# Mutations in a minibinder against a Dermabacter endonuclease domain-containing protein

The target was an endonuclease domain-containing protein from Dermabacter.

Target sequence: MSPKDALIAAVKCGTPEQAFIVLESALKLGVATRDEVREILTHVSKKKARKIGVPGSRSDSGSESALAFRLRKLKLEFEQQVWIRDVGRVDILVGQSLVIELDSWQHHQADRKAYHRDRERDAVLIARGYTVVRLAYAHVFFDWQKYEALLRGYIKRRLHKRPVRAW

Starting binder sequence: MTEEQYERIEELVEELFDNSNMSDKKFRLQEAILFGFLQTSGNSEKDINFLRAFVAFFVLVIMQKATPEQKKIIEKIYKKIMKEL

Predicted complex (target, then binder):
Amino acid sequence: MSPKDALIAAVKCGTPEQAFIVLESALKLGVATRDEVREILTHVSKKKARKIGVPGSRSDSGSESALAFRLRKLKLEFEQQVWIRDVGRVDILVGQSLVIELDSWQHHQADRKAYHRDRERDAVLIARGYTVVRLAYAHVFFDWQKYEALLRGYIKRRLHKRPVRAW
Amino acid sequence: MTEEQYERIEELVEELFDNSNMSDKKFRLQEAILFGFLQTSGNSEKDINFLRAFVAFFVLVIMQKATPEQKKIIEKIYKKIMKEL
Repeated sequence: MSPKDALIAAVKCGTPEQAFIVLESALKLGVATRDEVREILTHVSKKKARKIGVPGSRSDSGSESALAFRLRKLKLEFEQQVWIRDVGRVDILVGQSLVIELDSWQHHQADRKAYHRDRERDAVLIARGYTVVRLAYAHVFFDWQKYEALLRGYIKRRLHKRPVRAW
Repeated sequence: MTEEQYERIEELVEELFDNSNMSDKKFRLQEAILFGFLQTSGNSEKDINFLRAFVAFFVLVIMQKATPEQKKIIEKIYKKIMKEL
């Protein structure tokens, strides 16, 4: 069995979200090209292919791929892995001013230095006018309905459409 | 999936990465595999088939850069993961 055959099987067996995640992993690892992903998507119905969408290589984790999939279904404009001066890279920026950070379950539970750096980064972001939402992967996968409602509330208040300071 | 089953799978996935030559992004890929187990630890035949194909894909990718000695170790770990499924 080739990696491509296993990938096709996973895409066929998975939900649209699961297929999106595994295809993003394949792109990120350099095991599949964009053209190969398009070819793989011919193995499912047109309806399923549309639900899967267009995988990219920006997601750094399965949790981020899952969140990106769900944000697209909410028809939100967002960017992944965005560099913000004096903060570093944030996982997701919705609109101009709403930052979503996905906590690494290993790093935050085991590394006090990472915890303090995250708090310092959050403070800089807040001072510049960003709204910061910090999610654990369990929130994404087990409590998503609750967190979707919170995000929709933030969007209604236009917290993603506020001016921010570049520094 | 039970907490004990998750812990056993997590240990096996960590052992898999420890015996691979994968890039600095192996931690993020570990999370994607564990996410697959957490999301598809359901009871349906389709969920189980997805997990098997997902794990097989990942193991085949790891095998591409593995030495013969590493391949033997990786294959043993793969079989243990499949038994948990």

All structures and outcomes reported here were computed, and none reflects a measured affinity.

## E31M

E31M, in binder helix 2, made the starting design less likely to bind, by the model. Glu31 had only grazed target Trp105, whereas methionine packed against it. The added contact evidently did not make up for replacing the glutamate, perhaps because this site favors a polar side chain. The starting design remained the running best.

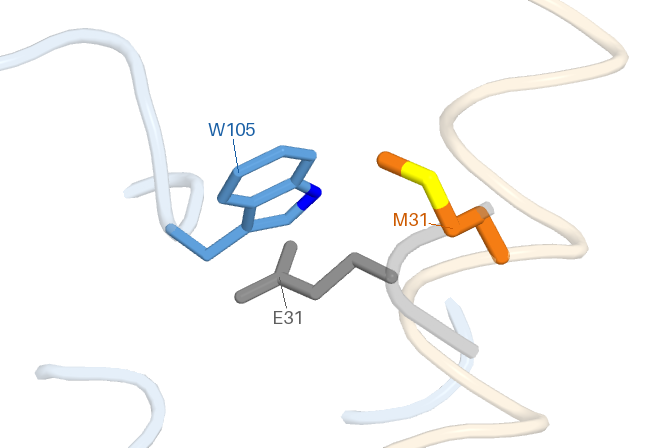
E31M beside target Trp105, with the old side chain in gray, the new one in orange and the target in blue. Throughout, dashed lines are the polar contacts of just the one model drawn; some don't hold up in repeat predictions, and the text doesn't count them.

## F27I

The predicted effect of F27I was neutral, and it was not kept. Neither phenylalanine nor isoleucine made lasting contact with the target from this helix 2 position, which probably explains the tolerance.

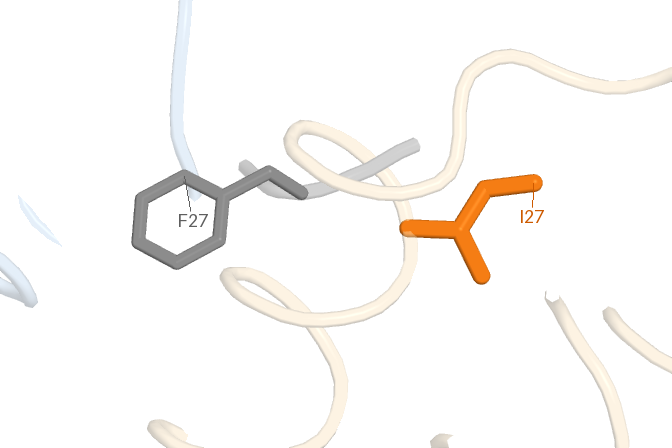
F27I, with no target residue near enough to be drawn.

## E14S, N49H and F57A

Combining E14S, N49H and F57A had a strongly negative predicted effect, and the variant could not be placed reliably on the target. Binder Glu14 had lain outside the interface, and Asn49 had touched target Cys13. Phe57, in helix 3, had packed against target Leu7, Val22, Ala26 and Val31. Emptying that hydrophobic patch is a plausible cause, although no mutation was isolated.

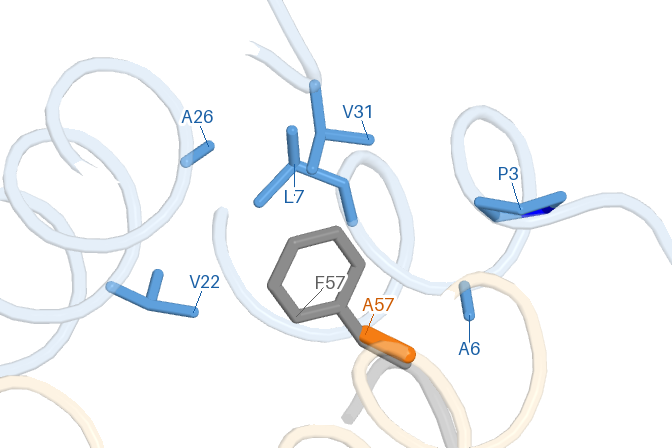
F57A laid onto the earlier pose, among target Leu7, Val22, Ala26 and Val31.

## Q39D, A53S and F54Q

The variant with Q39D, A53S and F54Q was far less likely to bind, by the model, and gave no dependable complex. Binder Gln39 had lacked a stable partner, but Ala53 had rested on target Ala9 and Ala10, and Phe54 on target Val22. Placing polar groups against these nonpolar residues may have been costly.

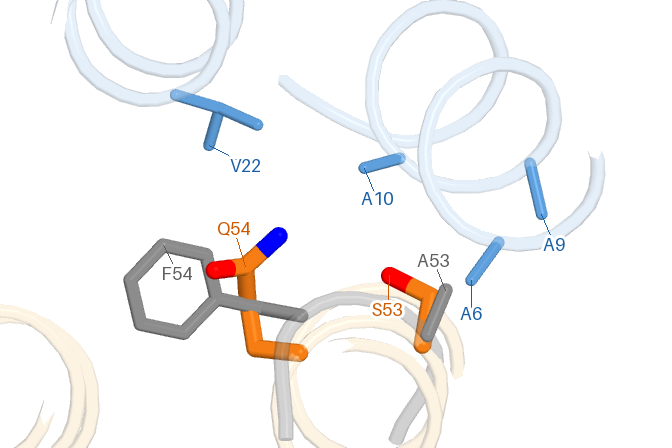
A53S and F54Q with target Ala6, Ala9, Ala10 and Val22.

## A53V

A53V alone had a negative predicted effect. Valine kept the helix 3 contacts with target Ala9 and Ala10 and added Ala6. Elsewhere, binder Lys25 and Arg28 gained hydrogen bonds to the target, while Leu60 lost target Ser2. These mostly added contacts do not explain the decline, though a branched side chain may fit poorly between closely packed helices.

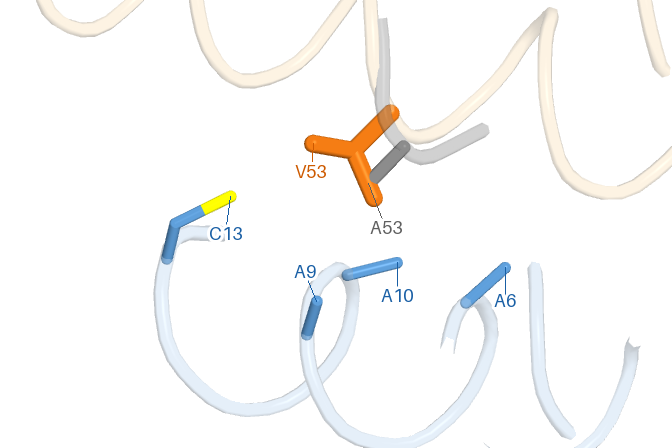
A53V facing target Ala6, Ala9, Ala10 and Cys13.

## Q39D, F54Q and V61A

By the model, Q39D, F54Q and V61A together made binding much less likely, with no reliable placement. The mutations put a charge at a previously unengaged position, replaced the ring on target Val22 with an amide, and shortened the side chain on target Val31. Q39D and F54Q again occurred together, so their effects could not be separated.

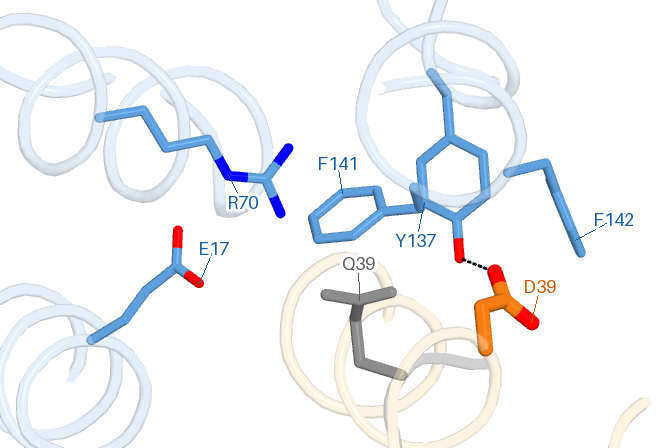
Q39D with target Glu17, Arg70, Tyr137, Phe141 and Phe142.

## L34G, N49H and L60Y

The predicted effect of L34G, N49H and L60Y was strongly negative, and the binder shifted. His49 still met target Cys13, but Tyr60 kept only Pro3 from the target's Met1-to-Pro3 stretch that leucine had covered. Binder Leu34 had made no lasting contact, and Gly34 merely brushed target Tyr137. Glycine may also have destabilized helix 2.

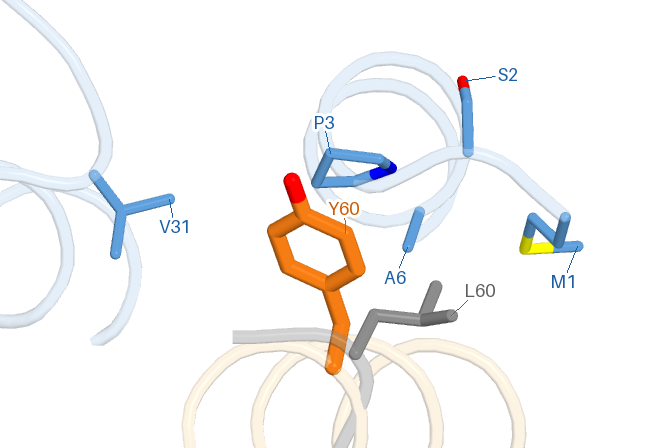
L60Y near target Met1, Ser2, Pro3, Ala6 and Val31.

## R28N, F50Y and F57G

With R28N, F50Y and F57G, the modelled design was far less likely to bind, and its position was uncertain. Binder Arg28 had been unengaged, while Phe50 had lain against target Ala10, Cys13, Gly14 and Gln18. As in the variant containing F57A, removal of the Phe57 ring is a reasonable suspect, but the added hydroxyl at position 50 could have contributed.

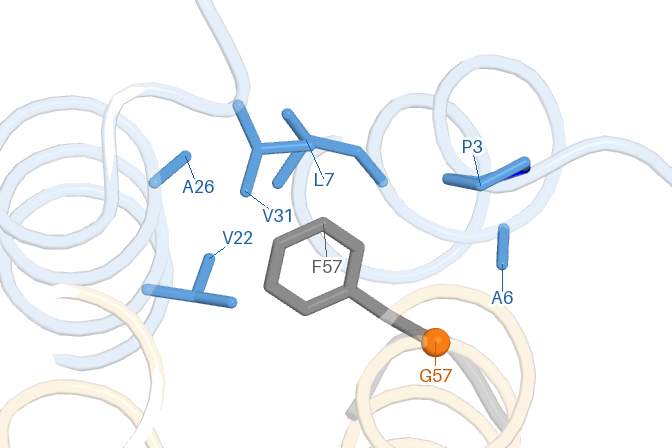
F57G laid onto the earlier pose, with target Leu7, Val22, Ala26 and Val31.

## F35W

F35W left the design about as likely to bind, by the model. The larger ring reached target Trp105 from a helix 2 position that had lacked a regular contact, and binder Thr40 picked up target Phe142. These additions brought no evident benefit, and the mutation was not carried forward.

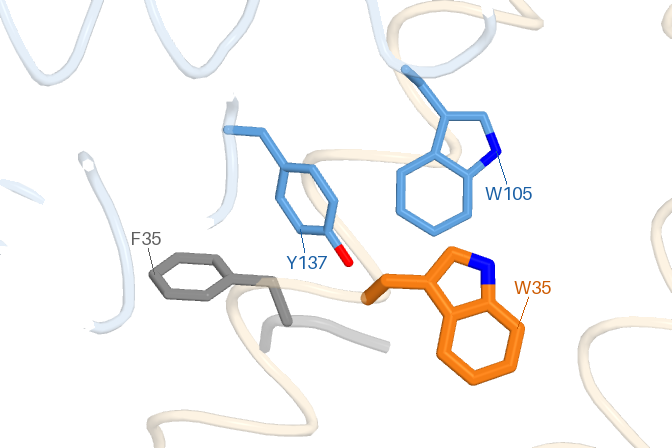
F35W with target Trp105 and Tyr137, the old binder laid onto the new pose.

## F27N, L29V and F50H

Together, F27N, L29V and F50H had a large negative predicted effect. In a shifted pose, binder Asn27 skimmed target Ser104 and Gln106, and binder Val29 retained the contact with target Leu29. His50 formed hydrogen bonds to target Gln18 and the Gly14 backbone but lost Ala10. Polar bonds may be a poor substitute for phenylalanine packing here, although the other mutations confound that reading.

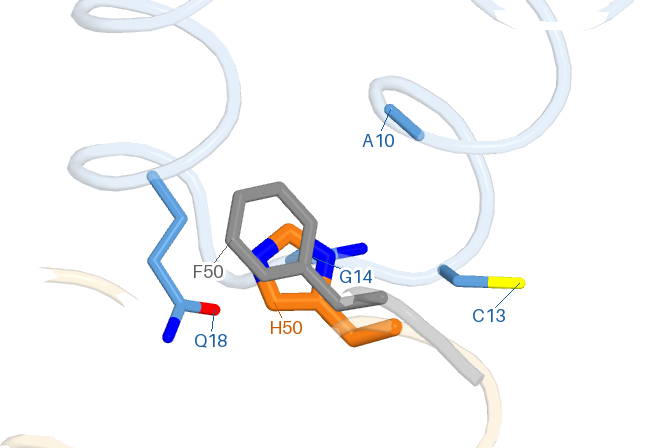
F50H against target Ala10, Cys13, Gly14 and Gln18.

## E31F

E31F made binding far less likely, by the model. Glutamate had lightly touched target Trp105, and with phenylalanine no trustworthy complex emerged. Taken with E31M, this suggests that position 31 tolerates hydrophobic replacements poorly, especially a rigid, bulky one.

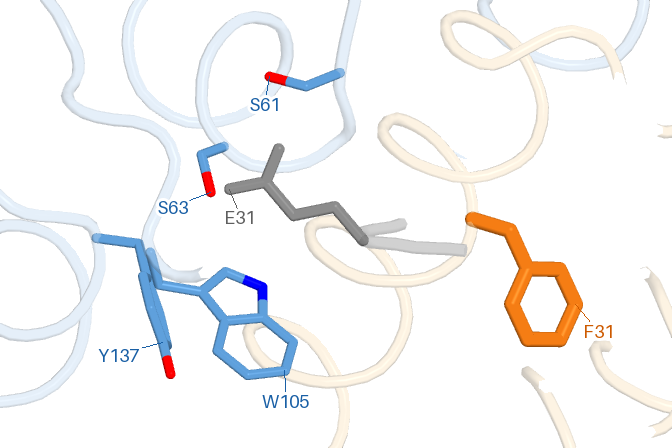
E31F laid onto the earlier pose, near target Ser61, Ser63, Trp105 and Tyr137.

## E10A, F54R and V61L

The combination of E10A, F54R and V61L was strongly negative in its predicted effect. Binder position 10, in helix 1, stayed out of contact, and Leu61 packed against target Val31 as valine had. Arg54, however, only grazed target Ala10 and Val22. Trading the ring on Val22 for a charged group was possibly the main cost.

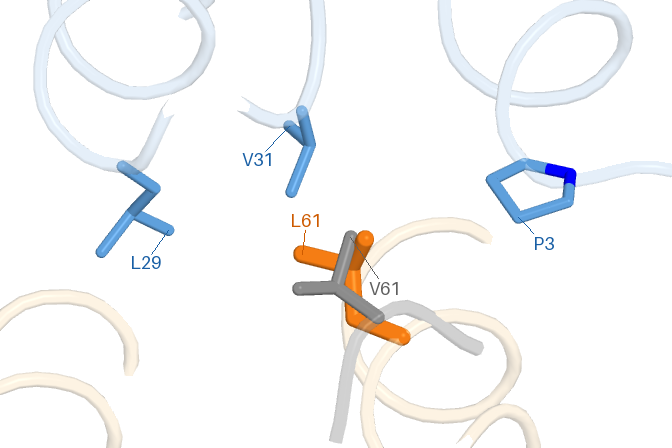
V61L with target Pro3, Leu29 and Val31.

## Q39M

Q39M made the design more likely to bind, by the model, and this variant replaced the starting design as the running best. Glutamine had held no stable contact, whereas methionine packed against target Trp105 and Phe142. Neighboring binder Thr40 also gained target Phe141 and Phe142. A flexible, nonpolar side chain appears to suit these aromatic residues and may help seat helix 2.

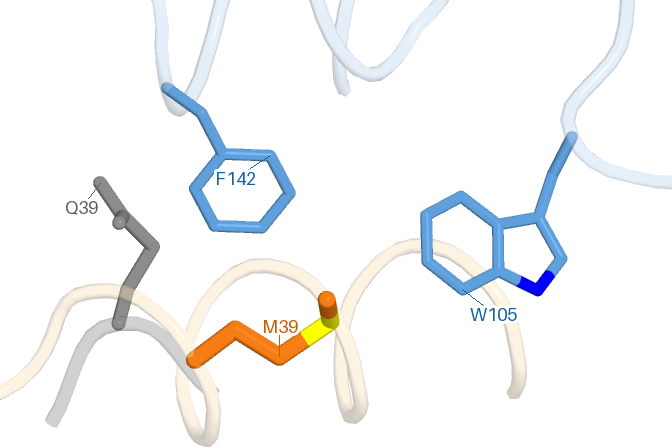
Q39M with target Trp105 and Phe142, the old binder laid onto the new pose.

## L29Y, K46Q and Q64R

Added to Q39M, the mutations L29Y, K46Q and Q64R had a positive predicted effect, and all three joined the running best. Binder Leu29 had touched target Ser61 in the Q39M design, while Tyr29 spread across target Ser25, Lys28, Leu29, Asp60 and Ser61. Gln46 kept the packing on target Cys13, added a hydrogen bond to its backbone, and removed a positive charge near target Lys48. Position 64 stayed marginal, and binder Met39 lost target Trp105. Broader packing and reduced repulsion could both have helped, but neither was tested alone.

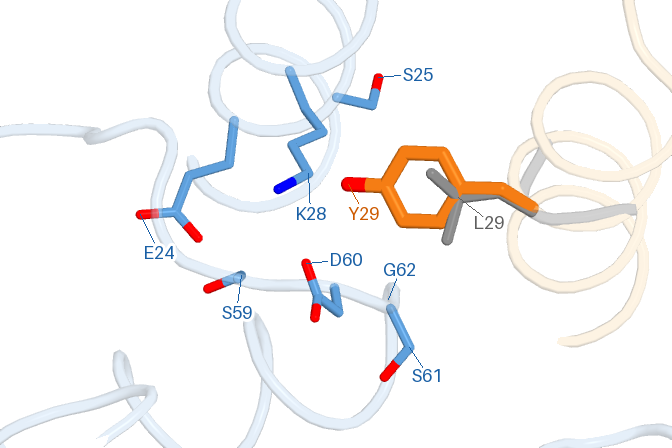
L29Y among target Ser25, Lys28, Asp60, Ser61 and their neighbors.

## A32L

Against the new running best, the A32L variant was far less likely to bind, by the model. Ala32, in helix 2, had sat against target Trp105 with its backbone hydrogen-bonded to target Tyr137. Leucine met target Ser25 instead, the binder moved, and its Met22 and Lys26 lost target Leu29. This close approach seems to leave room only for a small side chain.

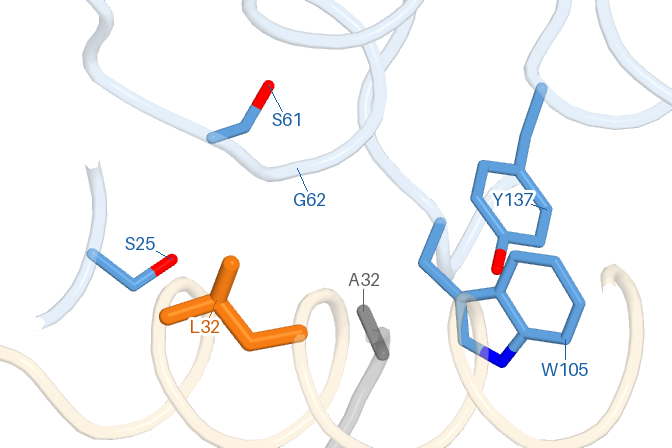
A32L with target Ser25, Ser61, Gly62, Trp105 and Tyr137.

## A53W

For A53W, the predicted effect was strongly negative. Tryptophan reached target Met1 and Ala6 as well as Ala9 and Ala10, but the pose changed. Binder helix 1 gained contacts, while the hydrogen bonds from Gln30 to target Ser25 and from Ala32 to target Tyr137 disappeared. Alongside A53V, this implies a penalty that grows with bulk at position 53.

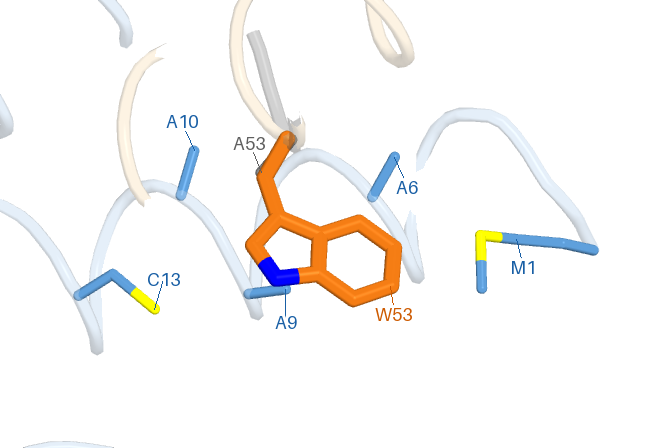
A53W facing target Met1, Ala6, Ala9, Ala10 and Cys13.

## Y29H, M39Y and T40F

Introducing Y29H, M39Y and T40F into helix 2 made binding much less likely, by the model. In the displaced binder, His29 gave up tyrosine's broad footprint for a glancing contact with target Ser104. Tyr39 lost target Phe142, which Phe40 took up in place of threonine's contact with Phe141. The adjacent new rings may have crowded this patch, though the loss of Tyr29 could matter as much.

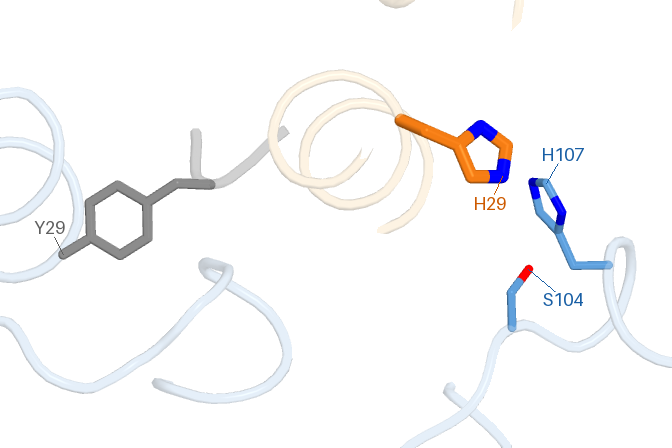
Y29H with target Ser104 and His107, the old binder laid onto the new pose.

## F50E, F54Y and F57L

F50E, F54Y and F57L had a large negative predicted effect and yielded no reliable complex. The three helix 3 phenylalanines had covered a largely nonpolar target surface, including Leu7, Ala10, Val22 and Val31. A charge, an added hydroxyl and a smaller side chain probably matched it poorly in combination. The running best was unchanged.

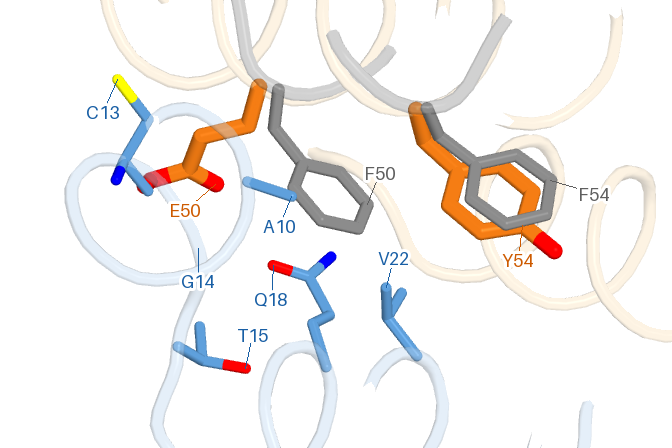
F50E and F54Y with target Ala10, Cys13, Gly14, Gln18 and Val22.

## The resulting design

The best design overall carried L29Y, Q39M, K46Q and Q64R. By the model, it was far more likely to bind than the starting design, and its interface was predicted with confidence.

Final binder sequence: MTEEQYERIEELVEELFDNSNMSDKKFRYQEAILFGFLMTSGNSEQDINFLRAFVAFFVLVIMRKATPEQKKIIEKIYKKIMKEL

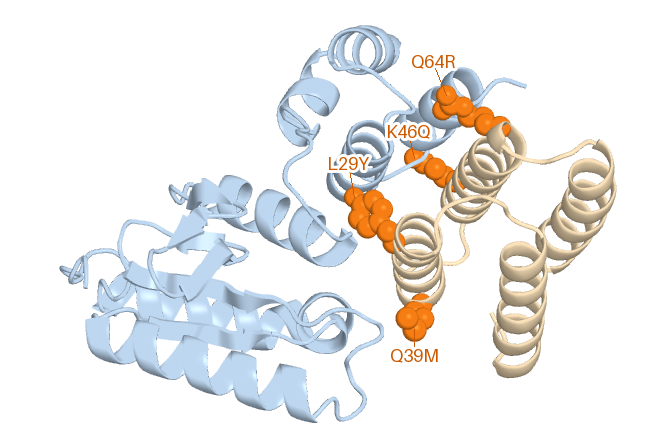
The final complex, with the target in pale blue, the binder in pale orange and the mutated side chains as orange spheres.

## What the target wants from a binder

The predictions favored an interface carried by two binder helices. On helix 3, Phe50, Phe54 and Phe57 covered the target's nonpolar surface, flanked by Leu60 and Val61. Every variant that altered one of these rings fared far worse, although each carried several mutations. On helix 2, flexible, nonpolar Met39 suited the aromatic patch at target Phe142. A broad Tyr29 and a neutral Gln46 were favored as part of a group with Arg64.

The predictions argued against enlarging binder Ala32 or Ala53, making Glu31 hydrophobic, or putting small, polar or charged residues in place of the helix 3 phenylalanines. Extra contacts alone were no guarantee of predicted improvement, and every variant that shifted the binder's pose fared far worse.